Engineer: The target is a DUF2958 domain-containing protein from Mucilaginibacter.

Target sequence: MENKYPKLFTDEQFSKLIENGSDNSFEKDYPPVVKLFMTNTLCTWLISELDPGYPEIAFGLCDLGMGFPEMGSVSIQKLLDAEDFWRCIKRDNFFEGNYPLSVYAYAARRDEAITENETALKNAAKALKL

Starting minibinder: MPSYTVQRLDERDREGRRRITLVVTFPGDRGEFILTATEDDDGTITVEGTAYARDGEFTEEDIDEINLIFFLVELLFSIR

Predicted starting complex, target first:
Amino acid sequence: MENKYPKLFTDEQFSKLIENGSDNSFEKDYPPVVKLFMTNTLCTWLISELDPGYPEIAFGLCDLGMGFPEMGSVSIQKLLDAEDFWRCIKRDNFFEGNYPLSVYAYAARRDEAITENETALKNAAKALKL
Amino acid sequence: MPSYTVQRLDERDREGRRRITLVVTFPGDRGEFILTATEDDDGTITVEGTAYARDGEFTEEDIDEINLIFFLVELLFSIR
């Protein structure tokens, strides 16, 4: 499948996102593959899946900077359509998703924003396994 | 972290139409901004907002944040 959004995903990331989205198992909980953000805002998205039948639709942890990060599906095309002169969607090339998405979601709910703080993520992982 | 705090009410009516209410409180007791975004039958989103500045007018930064929230509300509705 050709990468529909090469600005936001490398070919390897796009393939992984589609592979994750192709898994129909009830218990899937993939690490986020890509972190996107919008410049000059607090908006951040940790994306773990793309819909293989409609690759515009992404699933991940969505944080619009208002204190209520949440998991859900979002249209990549709508993110790109929302860009303007100073608010652009970019990929964080240094992000590595080392925990399942649910762990990031738990930590983000406590912090009221997406966090990459290792202590917060370890505590979240521990809480979820207990 | 934003300079304001937000309380969100997320509702659906009997036909599944969504309404989101955001109550935005600016620090230093400068006032609040209340935004209501409602999904109509055809899927369009109607957004209404009322600002209540205390001690006069909002700062330029407050107005910028209000404008950003208006911009972001359509993205908020896009999260499914």

Analyst: Every structure and binding outcome here is a computed prediction, not a measurement.

Engineer: What does V6E do, in the binder's first strand?

Analyst: It ranks far lower than the starting design, which remains the incumbent. V6 lies against M66 and F68 in a target loop, whereas with glutamate the complex has no reliable predicted arrangement. Putting a charge against those nonpolar side chains probably costs water contacts that nothing replaces.

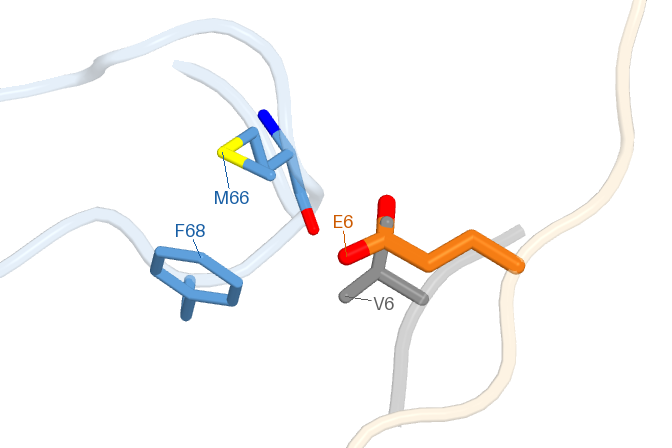
V6E beside target M66 and F68, with the old side chain gray, the new one orange and target residues blue. Each close-up shows one of several predicted models, with close polar atoms joined by dashes; the text counts only contacts that most of the models share.

Engineer: How about M1I, R8M, L22F and F71W together?

Analyst: Predicted affinity falls sharply, and no dependable pose emerges. In the incumbent, M1 only grazes target L42, but R8 and second-strand L22 both rest on target F68, and R8 forms a salt bridge with target E70. F71, in the binder's helix, meets target M38, A82 and R87. Methionine cannot keep the salt bridge, and the larger rings may crowd their sites, though the effects cannot be separated.

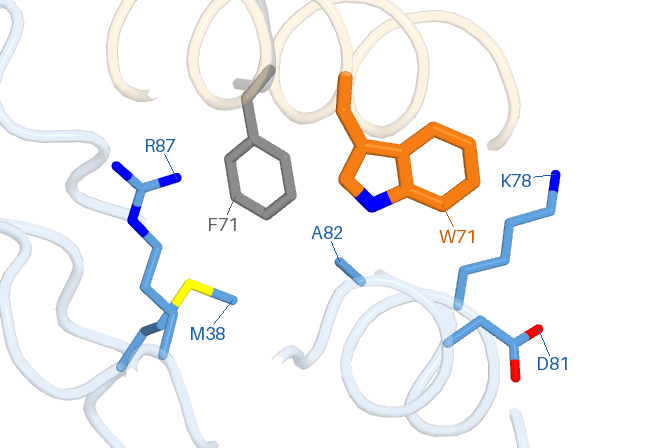
F71W with target M38, K78, D81, A82 and R87.

Engineer: And R8Y, F71L, L75Y and S78A?

Analyst: This design also ranks much worse, with no convincing placement on the target. It removes the charge at position 8 and the ring at 71, and enlarges helix residue L75, which sits against target L64, L79 and A82. S78 has only glancing contacts to lose. A poorer fit along the helix is plausible, but no single substitution is isolated.

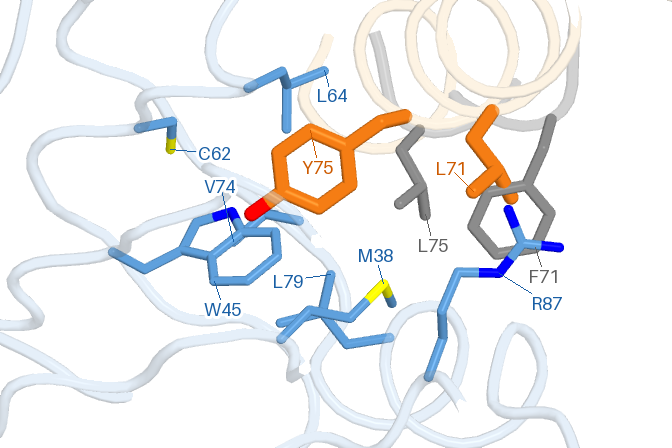
L75Y and F71L laid onto the earlier design's pose, with target M38, W45, C62, L64, V74, L79 and R87.

Engineer: What happens with R8P alone?

Analyst: It is a poorer predicted binder. Proline still touches target F68, but the salt bridge to target E70 disappears, and binder F71, L75 and I79 each give up some packing. The missing charge may matter, as may proline's inability to donate a backbone hydrogen bond in a strand.

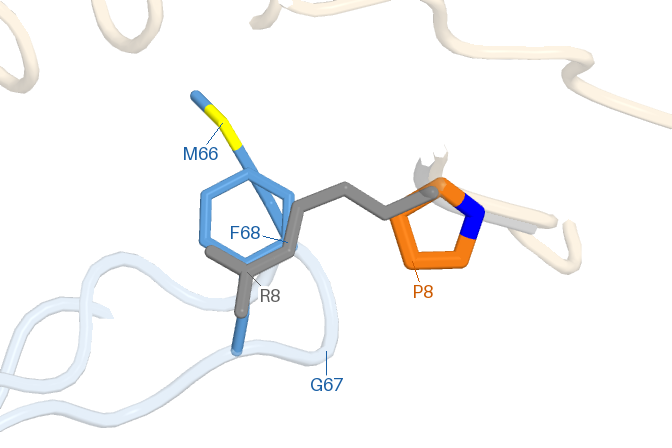
R8P with target M66, G67 and F68, the old binder laid onto the new pose.

Engineer: What about E74Y, in the helix?

Analyst: It ranks higher and becomes the incumbent. Neither side chain touches the target consistently, and binder L72 and L75 actually lose contact with target C43 and A82, respectively. The contacts do not explain the gain.

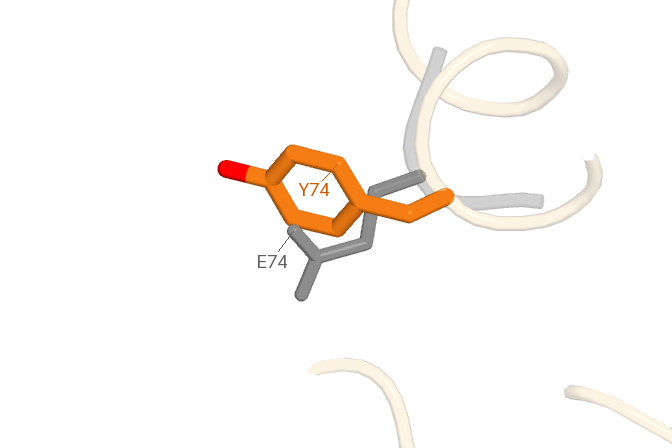
E74Y, with no target residue close enough to be drawn.

Engineer: Starting from that, what do V6N, R8L, S78K and R80N give?

Analyst: Predicted affinity drops steeply, and the binder finds no trustworthy pose. Position 6 turns polar beside target M66 and F68, position 8 loses its charge, and the new lysine could repel target K78. R80 hydrogen-bonds to target S73 backbone to backbone, which asparagine could in principle preserve. Any of these might contribute.

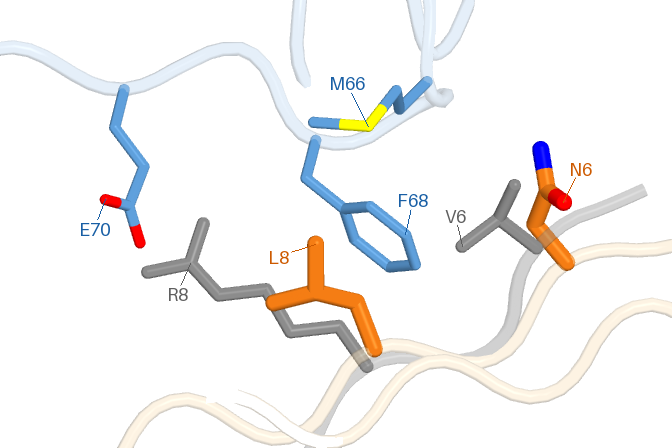
R8L and V6N with target M66, F68 and E70.

Engineer: And the single substitution R8K?

Analyst: It ranks about level, so the incumbent keeps arginine. Lysine reproduces both the packing on target F68 and the salt bridge with target E70, while binder L76 and S78 pick up contacts with target M66 and K78. A long, positively charged side chain of either kind seems to serve.

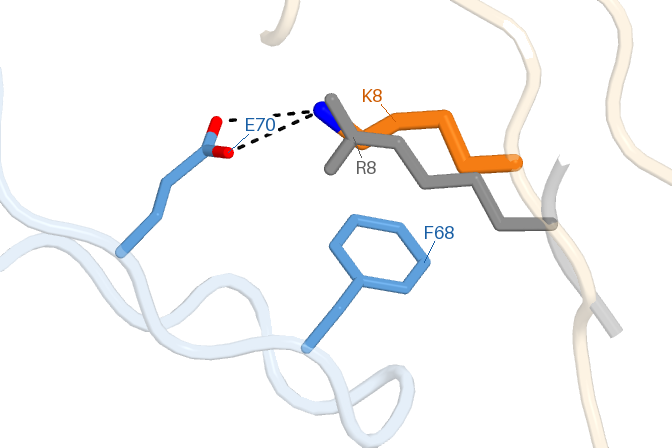
R8K with target F68 and E70.

Engineer: How does the design with L68F, F71H, L76V and I79H fare?

Analyst: It ranks far worse, and its docking is unresolved. In the incumbent, L68 brushes target T41 and R87, L76 covers target L64 and F68, and I79, just past the helix, meets target C62, L64 and E70. Shortening L76 while making positions 71 and 79 more polar may weaken this largely hydrophobic face.

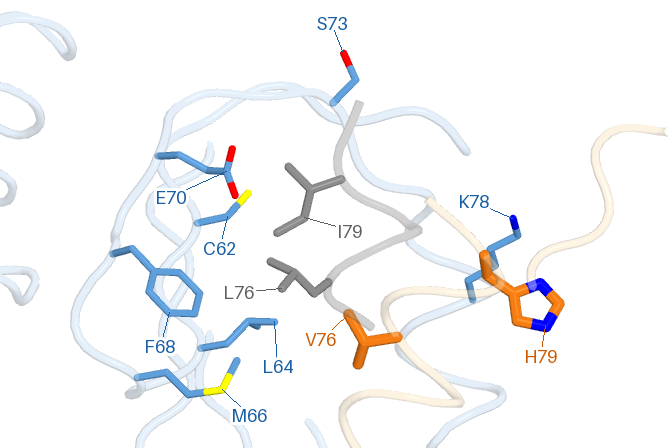
I79H and L76V laid onto the earlier design's pose, with target C62, L64, M66, F68, E70, S73 and K78.

Engineer: What of M1F, V6W, L68Y and L72V?

Analyst: The result is a much poorer predicted binder, without a credible pose. Rings replace M1 and L68, which hardly engage the target, and V6, which fits against target M66 and F68. L72 also rests on target M66, and valine is shorter and less suited to helices. Crowding or lost packing could be responsible.

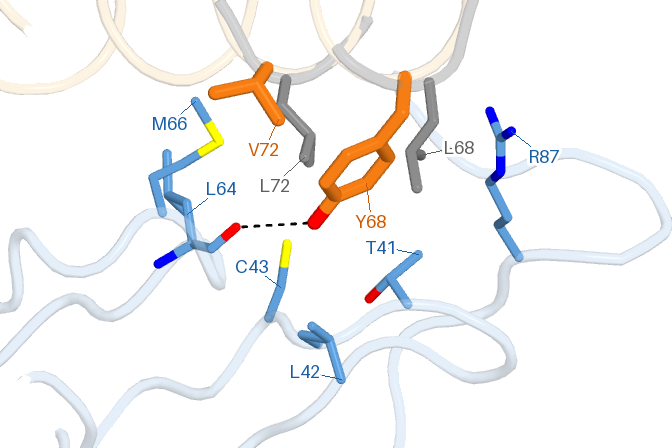
L68Y and L72V with target T41, L42, C43, L64, M66 and R87.

Engineer: What does I66R do, in the helix?

Analyst: It ranks far lower. Binder I66 has no lasting contact with the target, yet the variant cannot be placed with confidence. Isoleucine may support the binder's own fold, but the interface contacts offer no explanation.

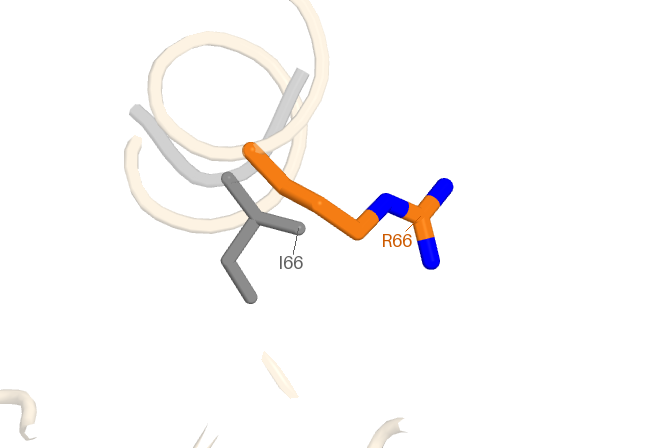
I66R, with no target residue near enough to be drawn.

Engineer: And P2G, L68N, S78Q and I79H?

Analyst: Predicted affinity falls. Position 2 lets go of target L42, and position 68 loses its faint contacts. Q78 packs on target K78, while H79 keeps target C62 and L64, reaches V74 and hydrogen-bonds to W45. Meanwhile binder L22 leaves target F68, and F71 leaves target A82. The new contacts apparently do not make up for the losses.

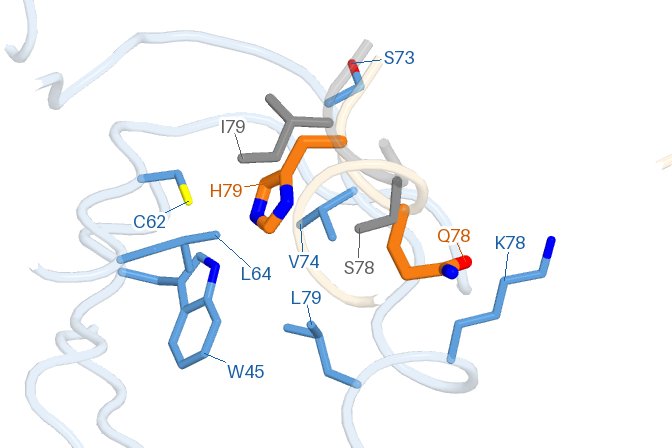
I79H and S78Q with target W45, C62, L64, S73, V74, K78 and L79.

Engineer: What comes of M1R, V6A, L9I and S78F?

Analyst: This design ranks better, and all four substitutions pass into the new incumbent. R1 forms a salt bridge with target E112, where methionine only skimmed L42. F78 packs on K78 in a target helix, plausibly against the lysine's hydrocarbon stem. A6 touches target M66 and F68 more lightly than valine, and position 9 stays off the interface. Binder L76 gains target M66, P2 gains G65, and I79 trades target E70 for V74. The salt bridge and the ring are likely contributors, though neither is tested alone.

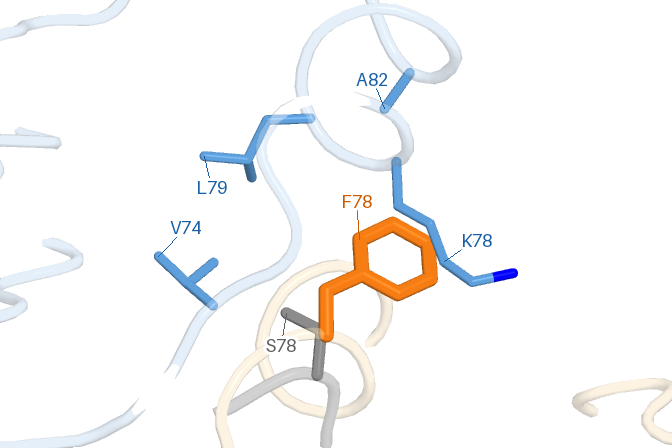
S78F with target V74, K78, L79 and A82.

Engineer: On that background, what about R1M, A6G, L68D and L72I?

Analyst: It ranks much lower, and the prediction settles on no reliable complex. Methionine cannot pair with target E112, and glycine removes the remaining side chain at position 6. Aspartate puts a charge near target T41 and R87, and isoleucine reshapes the residue lying on target M66. Glycine in a strand and aspartate in a helix could also destabilize the binder.

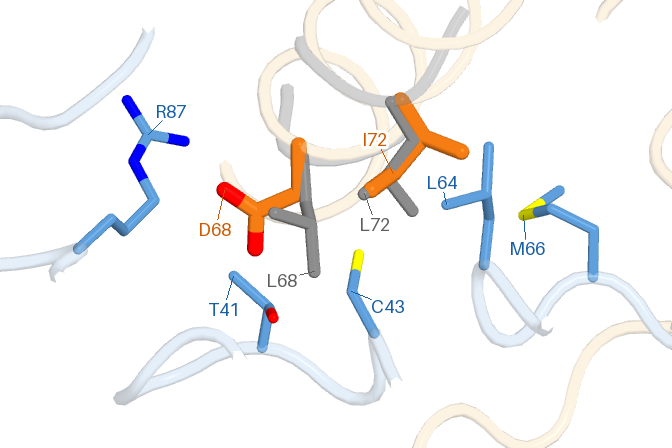
L72I and L68D with target T41, C43, L64, M66 and R87.

Engineer: What does F71Q do by itself?

Analyst: Predicted affinity falls a long way. Phenylalanine packs on target M38 and R87, while glutamine swaps that for a hydrogen bond to R87. Binder L68 and I69 gain contacts, but L75 leaves target M38, and L76 leaves target M66 and F68. This suggests that the ring seats the helix in a way a hydrogen bond cannot.

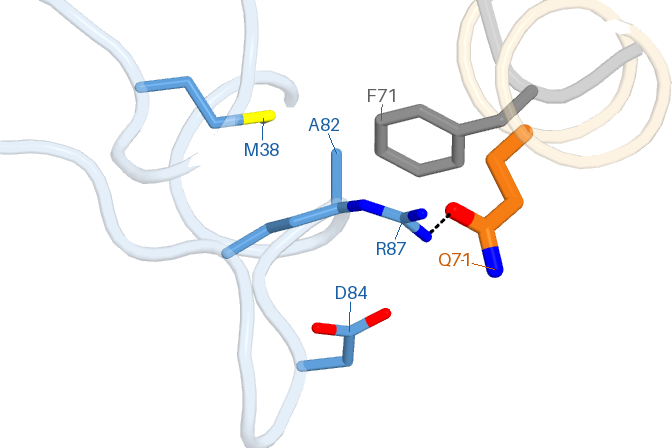
F71Q with target M38, A82, D84 and R87.

Engineer: How about P2R, Q7R, R8K and R14A?

Analyst: It is a better predicted binder and takes over as the incumbent. Proline in the N-terminal loop touches target G65, whereas R2 packs on target M66 and forms the salt bridge with E112, leaving R1 just brushing target L42. R7 grazes target F68, K8 keeps arginine's contacts, and position 14 remains out of contact. Binder L22 and I69 gain target M66 as L76 loses it. Since R8K alone changes little earlier, R2 is an appealing explanation, but it is not isolated.

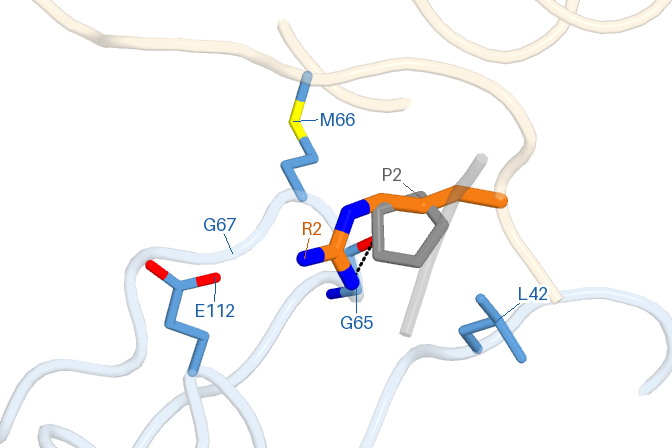
P2R with target L42, G65, M66, G67 and E112.

Engineer: And R1M, L22M, F71W and R80K?

Analyst: That design ranks far worse and has no well-supported pose. R1 now contributes little contact, and R80 bonds through its backbone, so suspicion falls more on L22, against target M66 and F68, and F71, against target M38 and R87. Both designs containing F71W lose their pose, but both also alter positions 1 and 22.

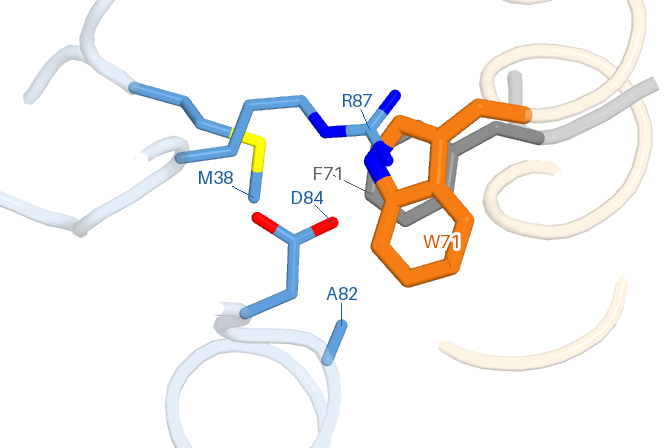
F71W with target M38, A82, D84 and R87.

Engineer: What about R54K, in a binder loop?

Analyst: Predicted affinity is essentially unchanged, and the incumbent stays. Neither residue makes sustained contact with the target, and the charge is conserved.

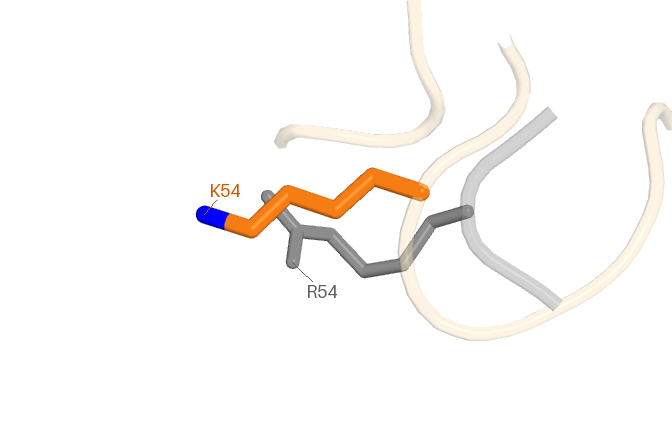
R54K, with no target residue close enough to be drawn.

Engineer: And I69Y, in the helix?

Analyst: It ranks lower. Tyrosine packs on target M66 as isoleucine does, and binder L76 regains that residue. However, R2 exchanges its salt bridge for a hydrogen bond to the backbone of target E112, and L22 loses target F68. The larger ring may shift how the binder sits on this loop.

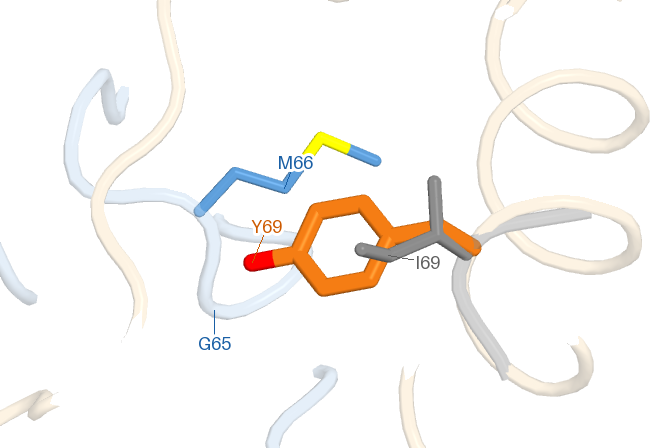
I69Y with target G65 and M66.

Engineer: What do A6G, K8V, L22H and F78I give?

Analyst: They give a far poorer predicted binder. G6 loses its light touch on the target loop, V8 keeps target F68 but not the E70 salt bridge, and H22 keeps target M66 but not F68. I78 replaces packing on target K78 with a backbone hydrogen bond. R2 also loses its salt bridge, and I69 and L75 lose packing. A few new contacts from R2 and I79 seem unable to compensate.

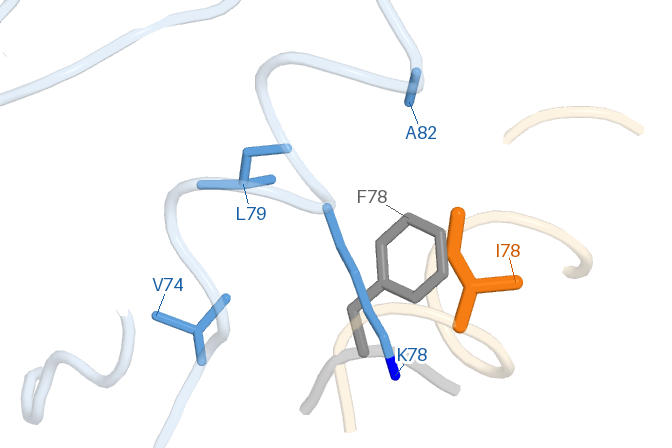
F78I with target V74, K78, L79 and A82.

Engineer: Which design is best overall, and what does this target want?

Analyst: The best carries M1R, P2R, V6A, Q7R, R8K, L9I, R14A, E74Y and S78F. It ranks far higher than the start, with a confidently predicted interface.

Final sequence: RRSYTARKIDERDAEGRRRITLVVTFPGDRGEFILTATEDDDGTITVEGTAYARDGEFTEEDIDEINLIFFLVYLLFFIR

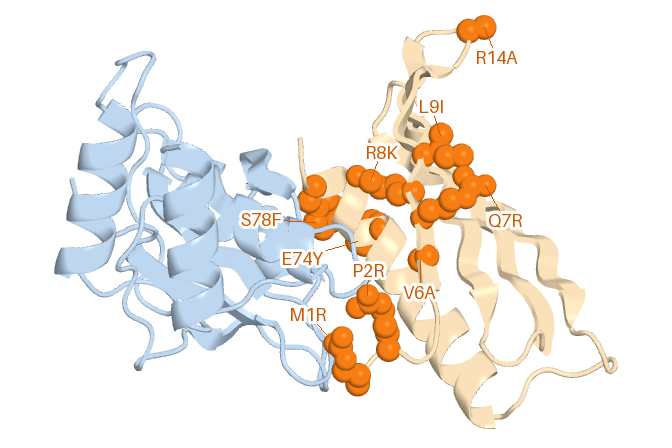
The whole final complex, with the target pale blue, the binder pale orange and side chains that differ from the start as orange spheres.

Analyst: The predictions favor hydrophobic packing around the target's L64, M66 and F68 loop, supplied by binder L22, I69, L72 and L76, with a small nonpolar residue at position 6. They favor phenylalanine at 71 against target M38 and R87, with L75 also on M38. Binder F78 lies on target K78, I79 covers target C62, L64 and V74, and the backbone of R80 bonds to target S73. Positive side chains complete the interface: arginine near the N-terminus for target E112, and lysine or arginine at 8 for target E70.

The single substitutions argue against glutamate at 6, proline at 8, arginine at 66, tyrosine at 69 and glutamine at 71, and for tyrosine at 74 despite its lack of steady contact. More tentatively, the combined designs disfavor removing the positive charges, enlarging the tightly packed residues, or trading hydrophobic packing for polar contacts.